A nanobody against translation initiation factor 2 subunit beta

The nanobody covered a surface of short loops, one strand and parts of two helices on translation initiation factor 2 subunit beta from Candidatus Bathyarchaeota. Small glycine, serine and alanine residues lay there among many lysines and arginines. All structures and effects on binding described here were computed, not measured, and may be mistaken.

Target sequence, possibly a single domain: MLNLEDWAHLKELPYSLLDKVKYLLSPQYFPEEPMASSSYEEMLRRALTLLPKKPVKSERFMIPSADTVIVGNRTIIRNFKTIASTLNRKPEHLLRFLCKEAGSAGSLRDDMAEIHGKFSRSQVNRFIRRYVQSYVICPVCKRPDTHLEKHERILYIVCDACGARSPVITR

Starting nanobody: EVQLVESGGGLVQAGGSLRLSCVASGIIISSHNMAWYRQPPGNERDWVATITSDGTNYADSVKGRFTVSRDNAKNTLYLQMNSLEPEDTATYYCWDAYNMIWGQGTLVTVSS

Predicted complex (target, then binder):
């Protein structure tokens, strides 16, 4: 199990490495400046700032890629809470599913998840895609704007877009 | 009711071998991803090995020495432990990831 110092250290590594890379690429480390690359990156960043703030997931659903780090015999997903919130699901429910797919136990710490065993980013992303297909996508209209309801031991996907109530087969 | 029962533990000399069994009831193990853990005396539970439909995965300290397998006809998970070392002394637990259930454990003692 990772200690508290390891967890704190992992949290200091943000999703975007762009700002960290720019600091390391500053004149104090790399005196030479490639003008075209820097200019393009600044224009792209400004354009992204001007995009609408509405979540793309409500209009165009995209599953965030897992930011996965292997430490010893553990797999750490650093953006776990962000993934869960993007899917509109409780982190505990998502973690339970990932642990089932991995065949191992796991835990939540702050914004991150730990799963026992060594899993690549692609393996973790595959587990997340299975979760989305099983618990998030409405079987009728294929939109991800759904929530879960449990009634008499049966779990239902309830679609906020089309109103369908579809049973989920839980194992 | 889901239940996991481990057996096959005991005292063994360093360099020896043991095979642990985990008999499951209330589930069909062929449809579940499962793992072995161990708890050394005075320490926390450590992951040992996992078996899934995608294959097997092992902790670094046991890779090449331990093999996880299952017999679906007997609804039993196995852990074959070879080249045992005193550091392998622990209570070994079976884990069903689907139900998040532990077995009661079986003690393995490896004497030097």
């Amino acid at each position: 199990m990772l200690n508290l110092e390891d967890w704190a250290h992992l949290k200091e590594l943000p999703y975007s490495l762009l700002d960290k890379v720019k600091y390391l690429l500053s004149p104090q480390y790399f005196p030479e400046e490639p003008m075209a690359s820097s200019s393009y990156e600044e224009m792209l960043r400004r354009a992204l700032t001007l995009l609408p703030k509405k979540p793309v997931k409500s209009e165009r659903f995209m599953i965030p890629s897992a930011d996965t780090v292997i430490v010893g015999n553990r797999t750490i997903i650093r953006n776990f809470k962000t993934i869960a919130s993007t899917l509109n699901r409780k982190p505990e429910h998502l973690l339970r599913f990932l642990c089932k797919e991995a065949g191992s136990a796991g835990s939540l710490r702050d914004d991150m998840a730990e799963i026992h065993g060594k899993f690549s980013r692609s393996q973790v992303n595959r587990f997340i895609r299975r979760y989305v297909q099983s618990y998030v996508i409405c079987p009728v209209c294929k939109r991800p704007d759904t929530h879960l309801e449990k009634h008499e031991r049966i779990l239902y996907i309830v679609c906020d877009a089309c109103g369908a109530r579809s049973p989920v087969i839980t194992r | 009711e889901v239940q996991l029962v481990e057996s096959g533990g005991g005292l063994v000399q360093a360099g020896g071998s043991l095979r642990l069994s985990c008999v499951a009831s209330g589930i069909i193990i062929s449809s579940h991803n499962m793992a072995w853990y161990r708890q050394p005396p005075g320490n926390e539970r450590d992951w040992v090995a996992t078996i899934t439909s995608d294959g097997t995965n092992y902790a670094d300290s046991v890779k090449g020495r331990f093999t996880v397998s299952r017999d679906n006809a007997k609804n039993t998970l196995y852990l074959q432990m070879n080249s045992l070392e005193p550091e392998d002394t622990a209570t070994y637990y079976c884990w069903d990831a689907y139900n998040m259930i532990w077995g009661q454990g079986t003690l393995v003692t490896v004497s030097s």

Residues are numbered sequentially along each chain, not by an antibody scheme. In the starting model, the nanobody's CDR1 and CDR3 met the target around Arg96 to Ala105, while CDR2 reached Ser104, Lys118 and Arg126. Framework residues Tyr37, Trp47 and Asp60 extended the interface across the target's His116 and Asn73.

Step 1. I29V+S31R, both in CDR1, ranked about the same as the starting design and was not kept. Neither position held a steady contact before or after, so the shorter branch and added positive charge apparently had nothing to act on.

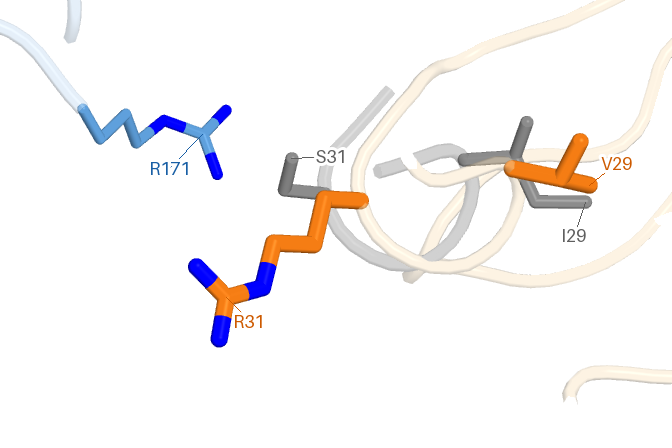
I29V+S31R near target Arg171, with old side chains gray, new ones orange and target residues blue. Dashes in these pictures mark polar contacts in a single prediction; only those that persist from model to model count as bonds in the text.

Step 2. Y98D, in CDR3, left the ranking essentially unchanged. Tyrosine had rested against target Lys100 and Arg171 and hydrogen-bonded to the latter's backbone. In a different pose, aspartate formed a salt bridge with Lys100 and bonded through its own backbone to target Arg96, plausibly an even exchange.

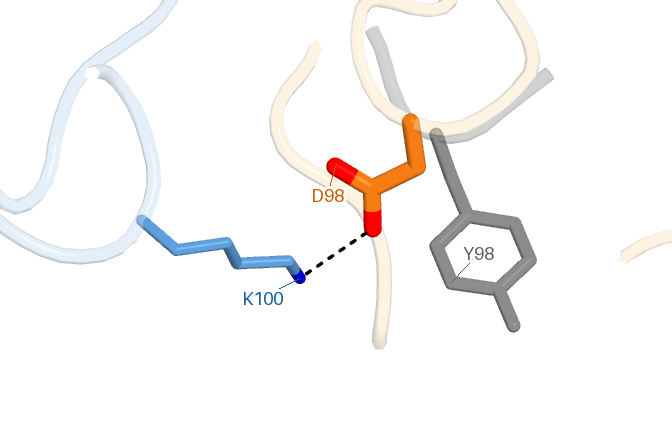
Y98D beside target Lys100, with the old binder laid onto the new pose.

Step 3. The predicted effect of D54Q, in CDR2, was strongly negative. Aspartate had formed a salt bridge with target Arg126, and with neutral glutamine the nanobody could not be placed reliably. The charge pair probably helped fix its position.

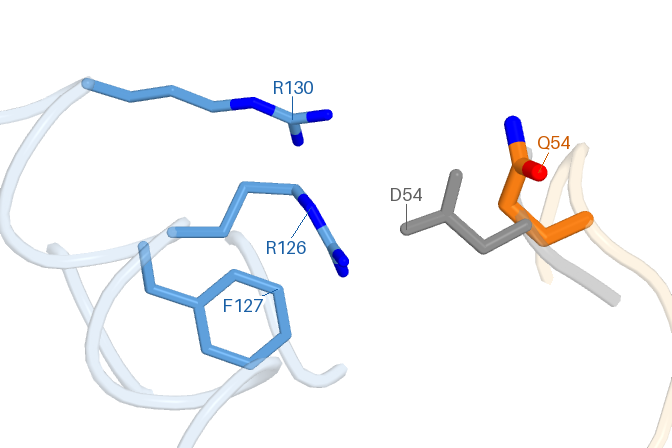
D54Q with target Arg126, Phe127 and Arg130.

Step 4. D54W also ranked worse, though less severely. Tryptophan lay against target Arg126, Phe127 and Arg130 in place of the salt bridge. Its broad ring seemed to compensate only partly for the missing charge.

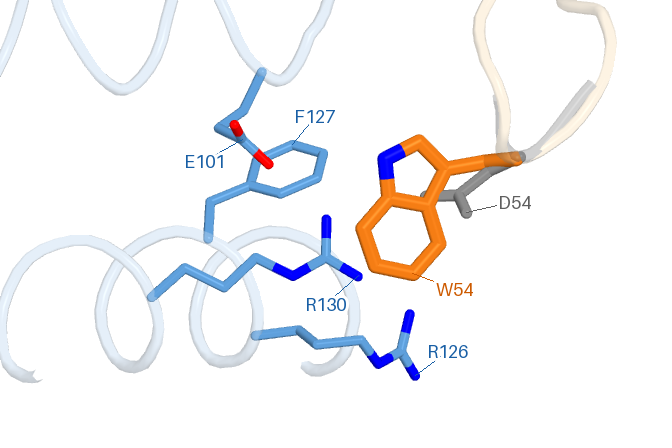
D54W with target Glu101, Arg126, Phe127 and Arg130.

Step 5. W95R, in CDR3, ranked far worse. Tryptophan had covered target Ser104 and Ala105, whereas the arginine variant had no dependable pose. A flexible, charged chain was presumably a poor cover for these small, uncharged residues.

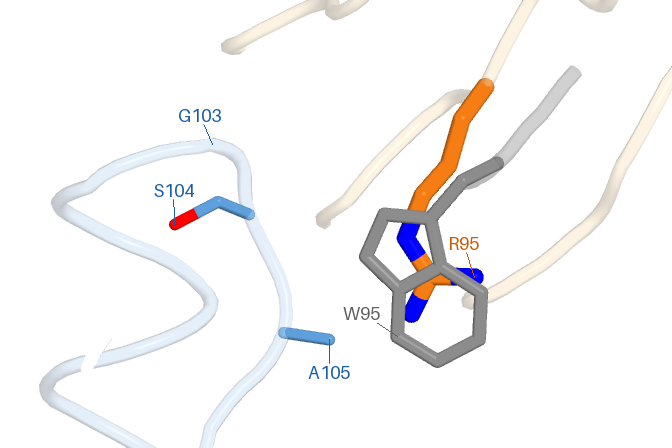
W95R with target Gly103, Ser104 and Ala105.

Step 6. S31T made no appreciable difference to the ranking. Neither serine nor threonine engaged the target steadily, again suggesting that this CDR1 position lay outside the working interface.

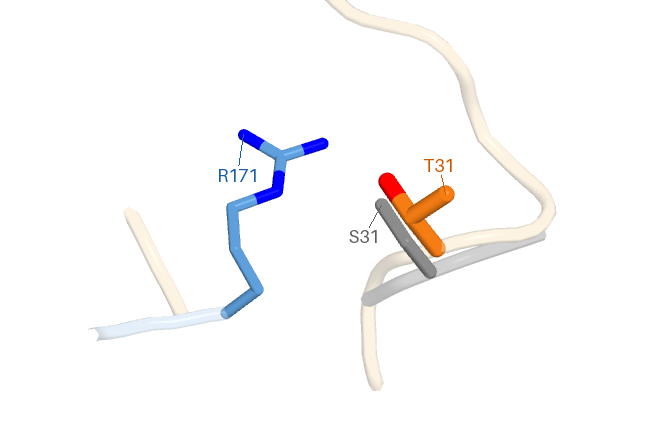
S31T near target Arg171.

Step 7. For A59I+Y98F, the predicted effect was strongly negative. In CDR2, isoleucine pressed against target Asn73, which alanine had only grazed. Phenylalanine lost the tyrosine's contacts with target Arg171 and scarcely reached Lys100. Binder Asp60 also lost its backbone bond to Asn73, although binder Asp46 gained a salt bridge with target Arg74. Either crowding at position 59 or the missing hydroxyl at 98 could have been responsible.

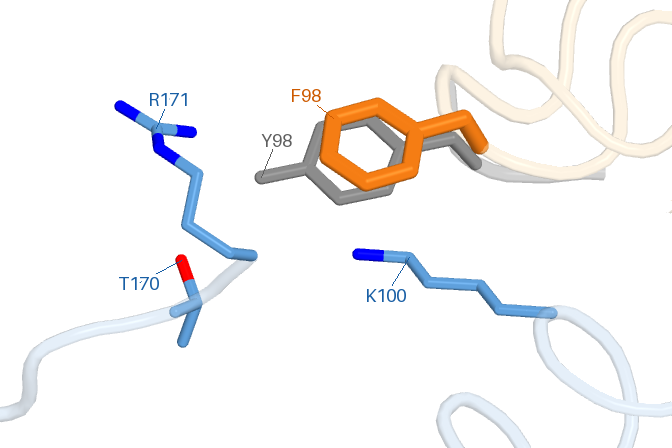
Y98F with target Lys100, Thr170 and Arg171.

Step 8. Y58W, in CDR2, ranked level with the starting design, which remained the best design so far. Tyrosine had made no steady contact, and the larger ring merely brushed target Asn73.

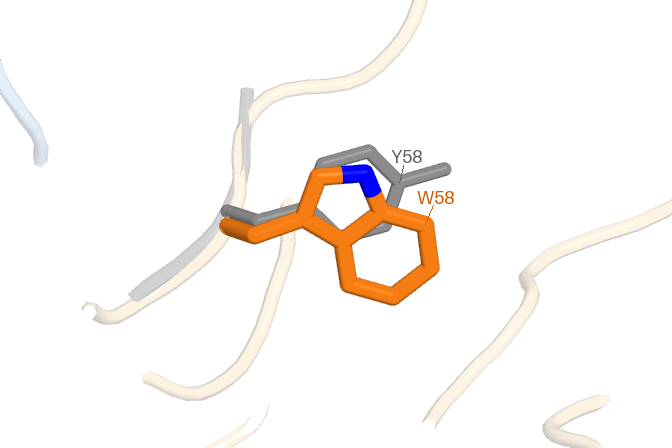
Y58W, with no target residue close enough to be drawn.

Step 9. A35T+N57L ranked far worse. Ala35 in CDR1 had lightly touched target Gly103, and Asn57 in CDR2 had hydrogen-bonded to the backbone of target Lys118. The variant yielded no trustworthy pose. Threonine added bulk and leucine removed a polar group, but their effects could not be separated.

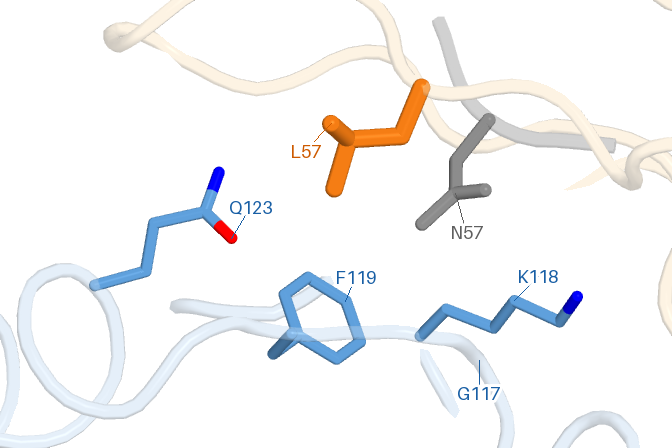
N57L with target Gly117, Lys118, Phe119 and Gln123.

Step 10. M100D, in CDR3, ranked better and gave a new best design so far. Like methionine, aspartate lay against target Arg96. No salt bridge appeared, though a negative charge may have suited that basic neighbor. Elsewhere, binder Thr50 gained a hydrogen bond to the backbone of target Gly103, binder Trp95 extended onto that glycine, and the backbone of binder Ala97 bonded to Arg96, together suggesting a closer fit.

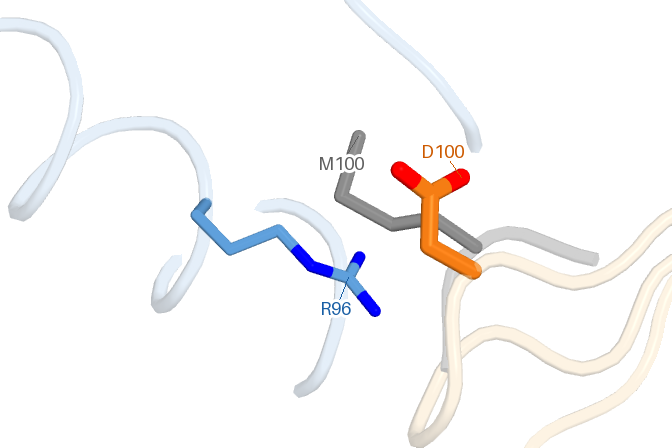
M100D beside target Arg96.

Step 11. W95E, made on the design carrying M100D, had a strongly negative predicted effect. Tryptophan's coverage of target Gly103, Ser104 and Ala105 gave way to an uncertain pose. Charge of either sign thus seemed unsuited to this position.

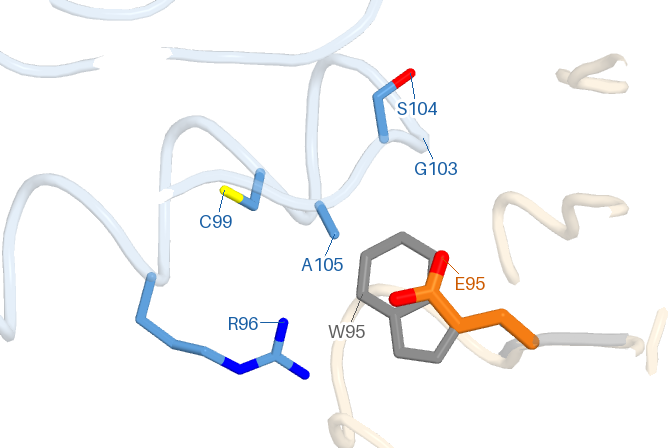
W95E laid onto the earlier design's pose, with target Arg96, Cys99, Gly103, Ser104 and Ala105.

Step 12. T50N, in CDR2, ranked about the same and was not retained. Asparagine preserved threonine's packing on target Gly103 and its hydrogen bonds to that residue's backbone and to Ser104. It added a bond to the backbone of target Ala102, without evident benefit.

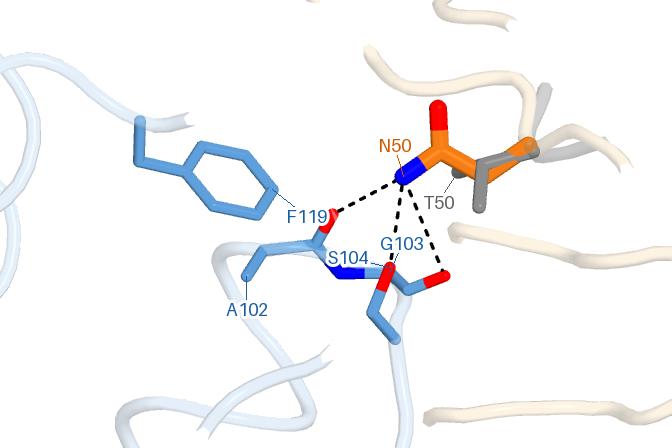
T50N with target Ala102, Gly103, Ser104 and Phe119.

Step 13. The predicted effect of T52N, also in CDR2, was positive, and it joined M100D in the best design so far. Threonine had only skimmed target Ala102 and Gly103. Asparagine settled against Ala102 and hydrogen-bonded to its backbone, while binder Asp54 gained a bond to target Gln123. The amide probably reached a backbone group that the shorter threonine could not.

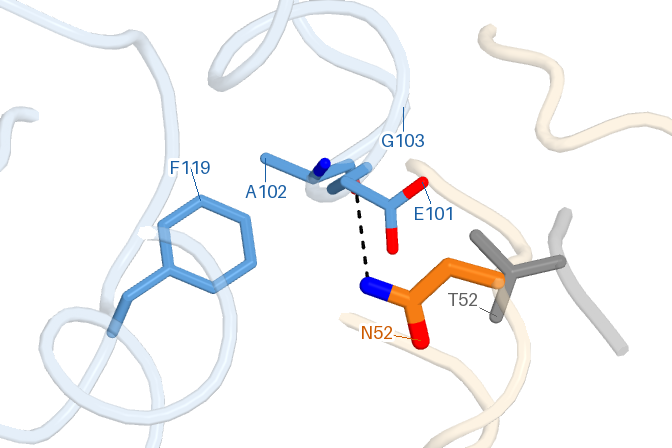
T52N with target Glu101, Ala102, Gly103 and Phe119.

Step 14. N52H ranked far worse than the best design so far. Histidine lay against target Phe119 instead of Ala102, and both the Ala102 backbone bond and the bond from binder Asp54 to target Gln123 disappeared. The ring may have been too bulky to sit where the amide had.

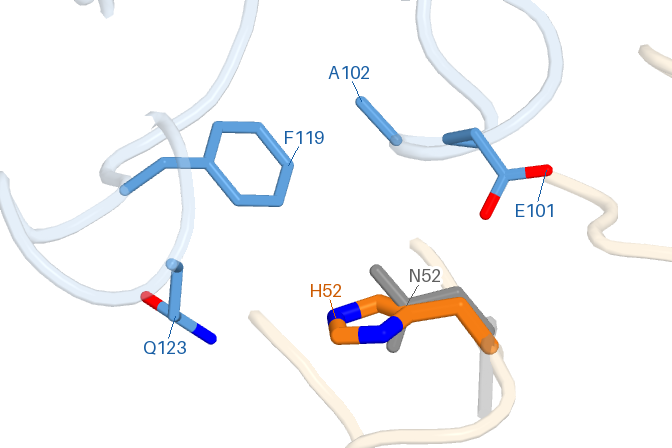
N52H with target Glu101, Ala102, Phe119 and Gln123.

Step 15. W95L had a roughly neutral predicted effect, and tryptophan stayed. Of the three target residues that tryptophan covered, leucine contacted only Ser104. A sizeable nonpolar side chain could apparently suffice here without an aromatic ring.

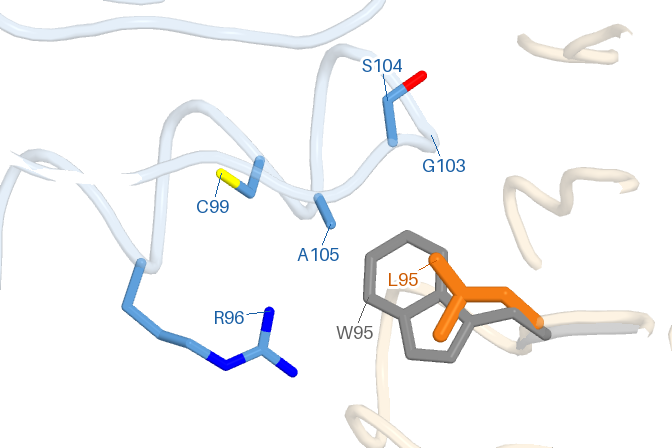
W95L with target Arg96, Cys99, Gly103, Ser104 and Ala105.

Step 16. T50N+W95I ranked far worse. Isoleucine made no steady contact, and Asn50 bonded to the backbone of target Ala102 but left Gly103 and Ser104. Binder Tyr98 gained packing on target Lys100, yet binder Asn57 lost its bond to target Lys118, and binder Ala97 and Tyr98 lost their backbone bonds to target Arg96. Isoleucine, branched close to the backbone, was the likelier cause, but it was never tried alone, and T50N had been neutral only before Asn52 was present.

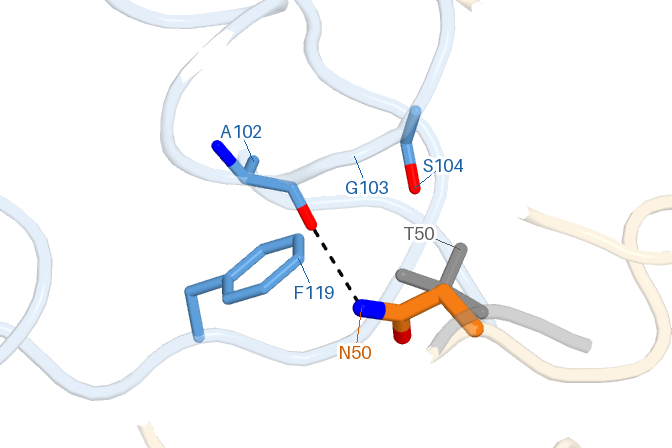
T50N with target Ala102, Gly103, Ser104 and Phe119.

Step 17. With W95S, the predicted effect was strongly negative. Serine made no steady contact and was probably too small to cover the loop. Binder Thr50 lost its bond to target Gly103, Asn52 its packing on target Ala102, and Asp54 its bond to target Gln123. New contacts from framework Asp46 and Trp47 to target Asn73, and from Trp47 to target Lys118, did not compensate.

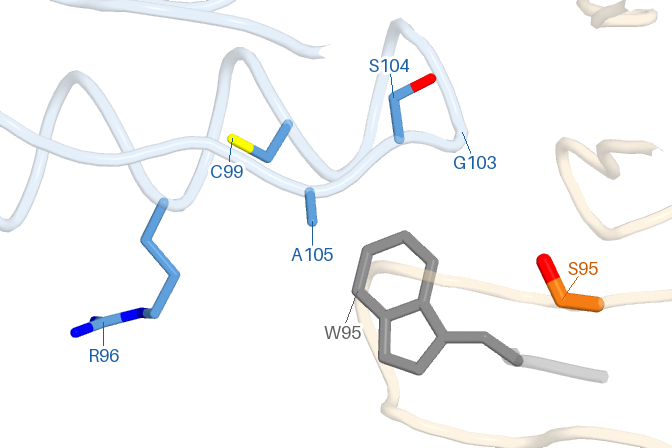
W95S with target Arg96, Cys99, Gly103, Ser104 and Ala105.

Step 18. N57Y+Y98E ranked better and was carried forward. At position 57, the bond to the backbone of target Lys118 was replaced by tyrosine's packing on target Phe119 and a hydrogen bond to target Gln123. Glu98 kept the backbone bond to target Arg96 but gave up the contacts with target Arg171. The new aromatic contact could explain the gain, as could added negative charge near a basic surface, but neither substitution was tried alone.

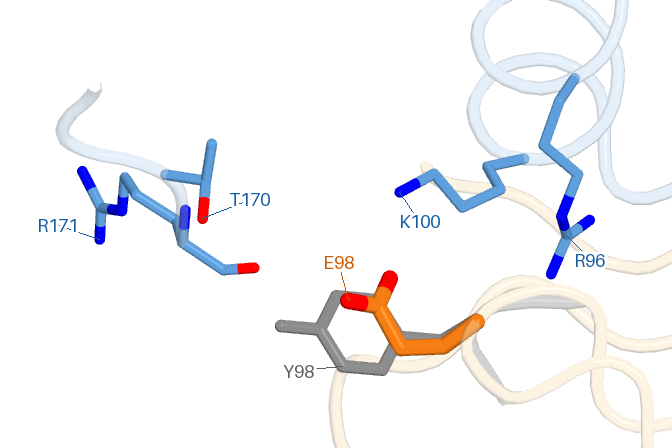
Y98E with target Arg96, Lys100, Thr170 and Arg171.

The best design overall carried T52N+N57Y+Y98E+M100D. It ranked far better than the starting nanobody, and its interface was predicted with confidence.

Final sequence: EVQLVESGGGLVQAGGSLRLSCVASGIIISSHNMAWYRQPPGNERDWVATINSDGTYYADSVKGRFTVSRDNAKNTLYLQMNSLEPEDTATYYCWDAENDIWGQGTLVTVSS

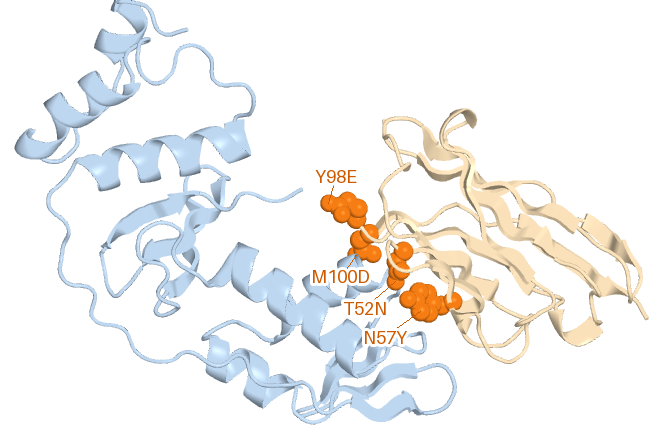
The final complex, with the target pale blue, the binder pale orange and side chains that differ from the start as orange spheres.

Taken together, the predictions favored a binder that both covered the target's Ala102 to Ala105 stretch and hydrogen-bonded to its backbone. On the binder, this meant tryptophan or leucine at position 95, asparagine at 52 and a small polar residue such as threonine at 50. They also favored Asp54 opposite target Arg126, Asp100 beside target Arg96 and, as a pair, Glu98 with a Tyr57 reaching target Phe119 and Gln123. Binder Asn33, Tyr37, Trp47, Asp60 and Ala97 supplied further contacts but were never varied, while the substitutions tried at 29, 31 and 58 mattered little. The predictions disfavored a charged or very small residue at 95, histidine at 52 and loss of the acid at 54, along with the combinations A59I+Y98F, A35T+N57L and T50N+W95I.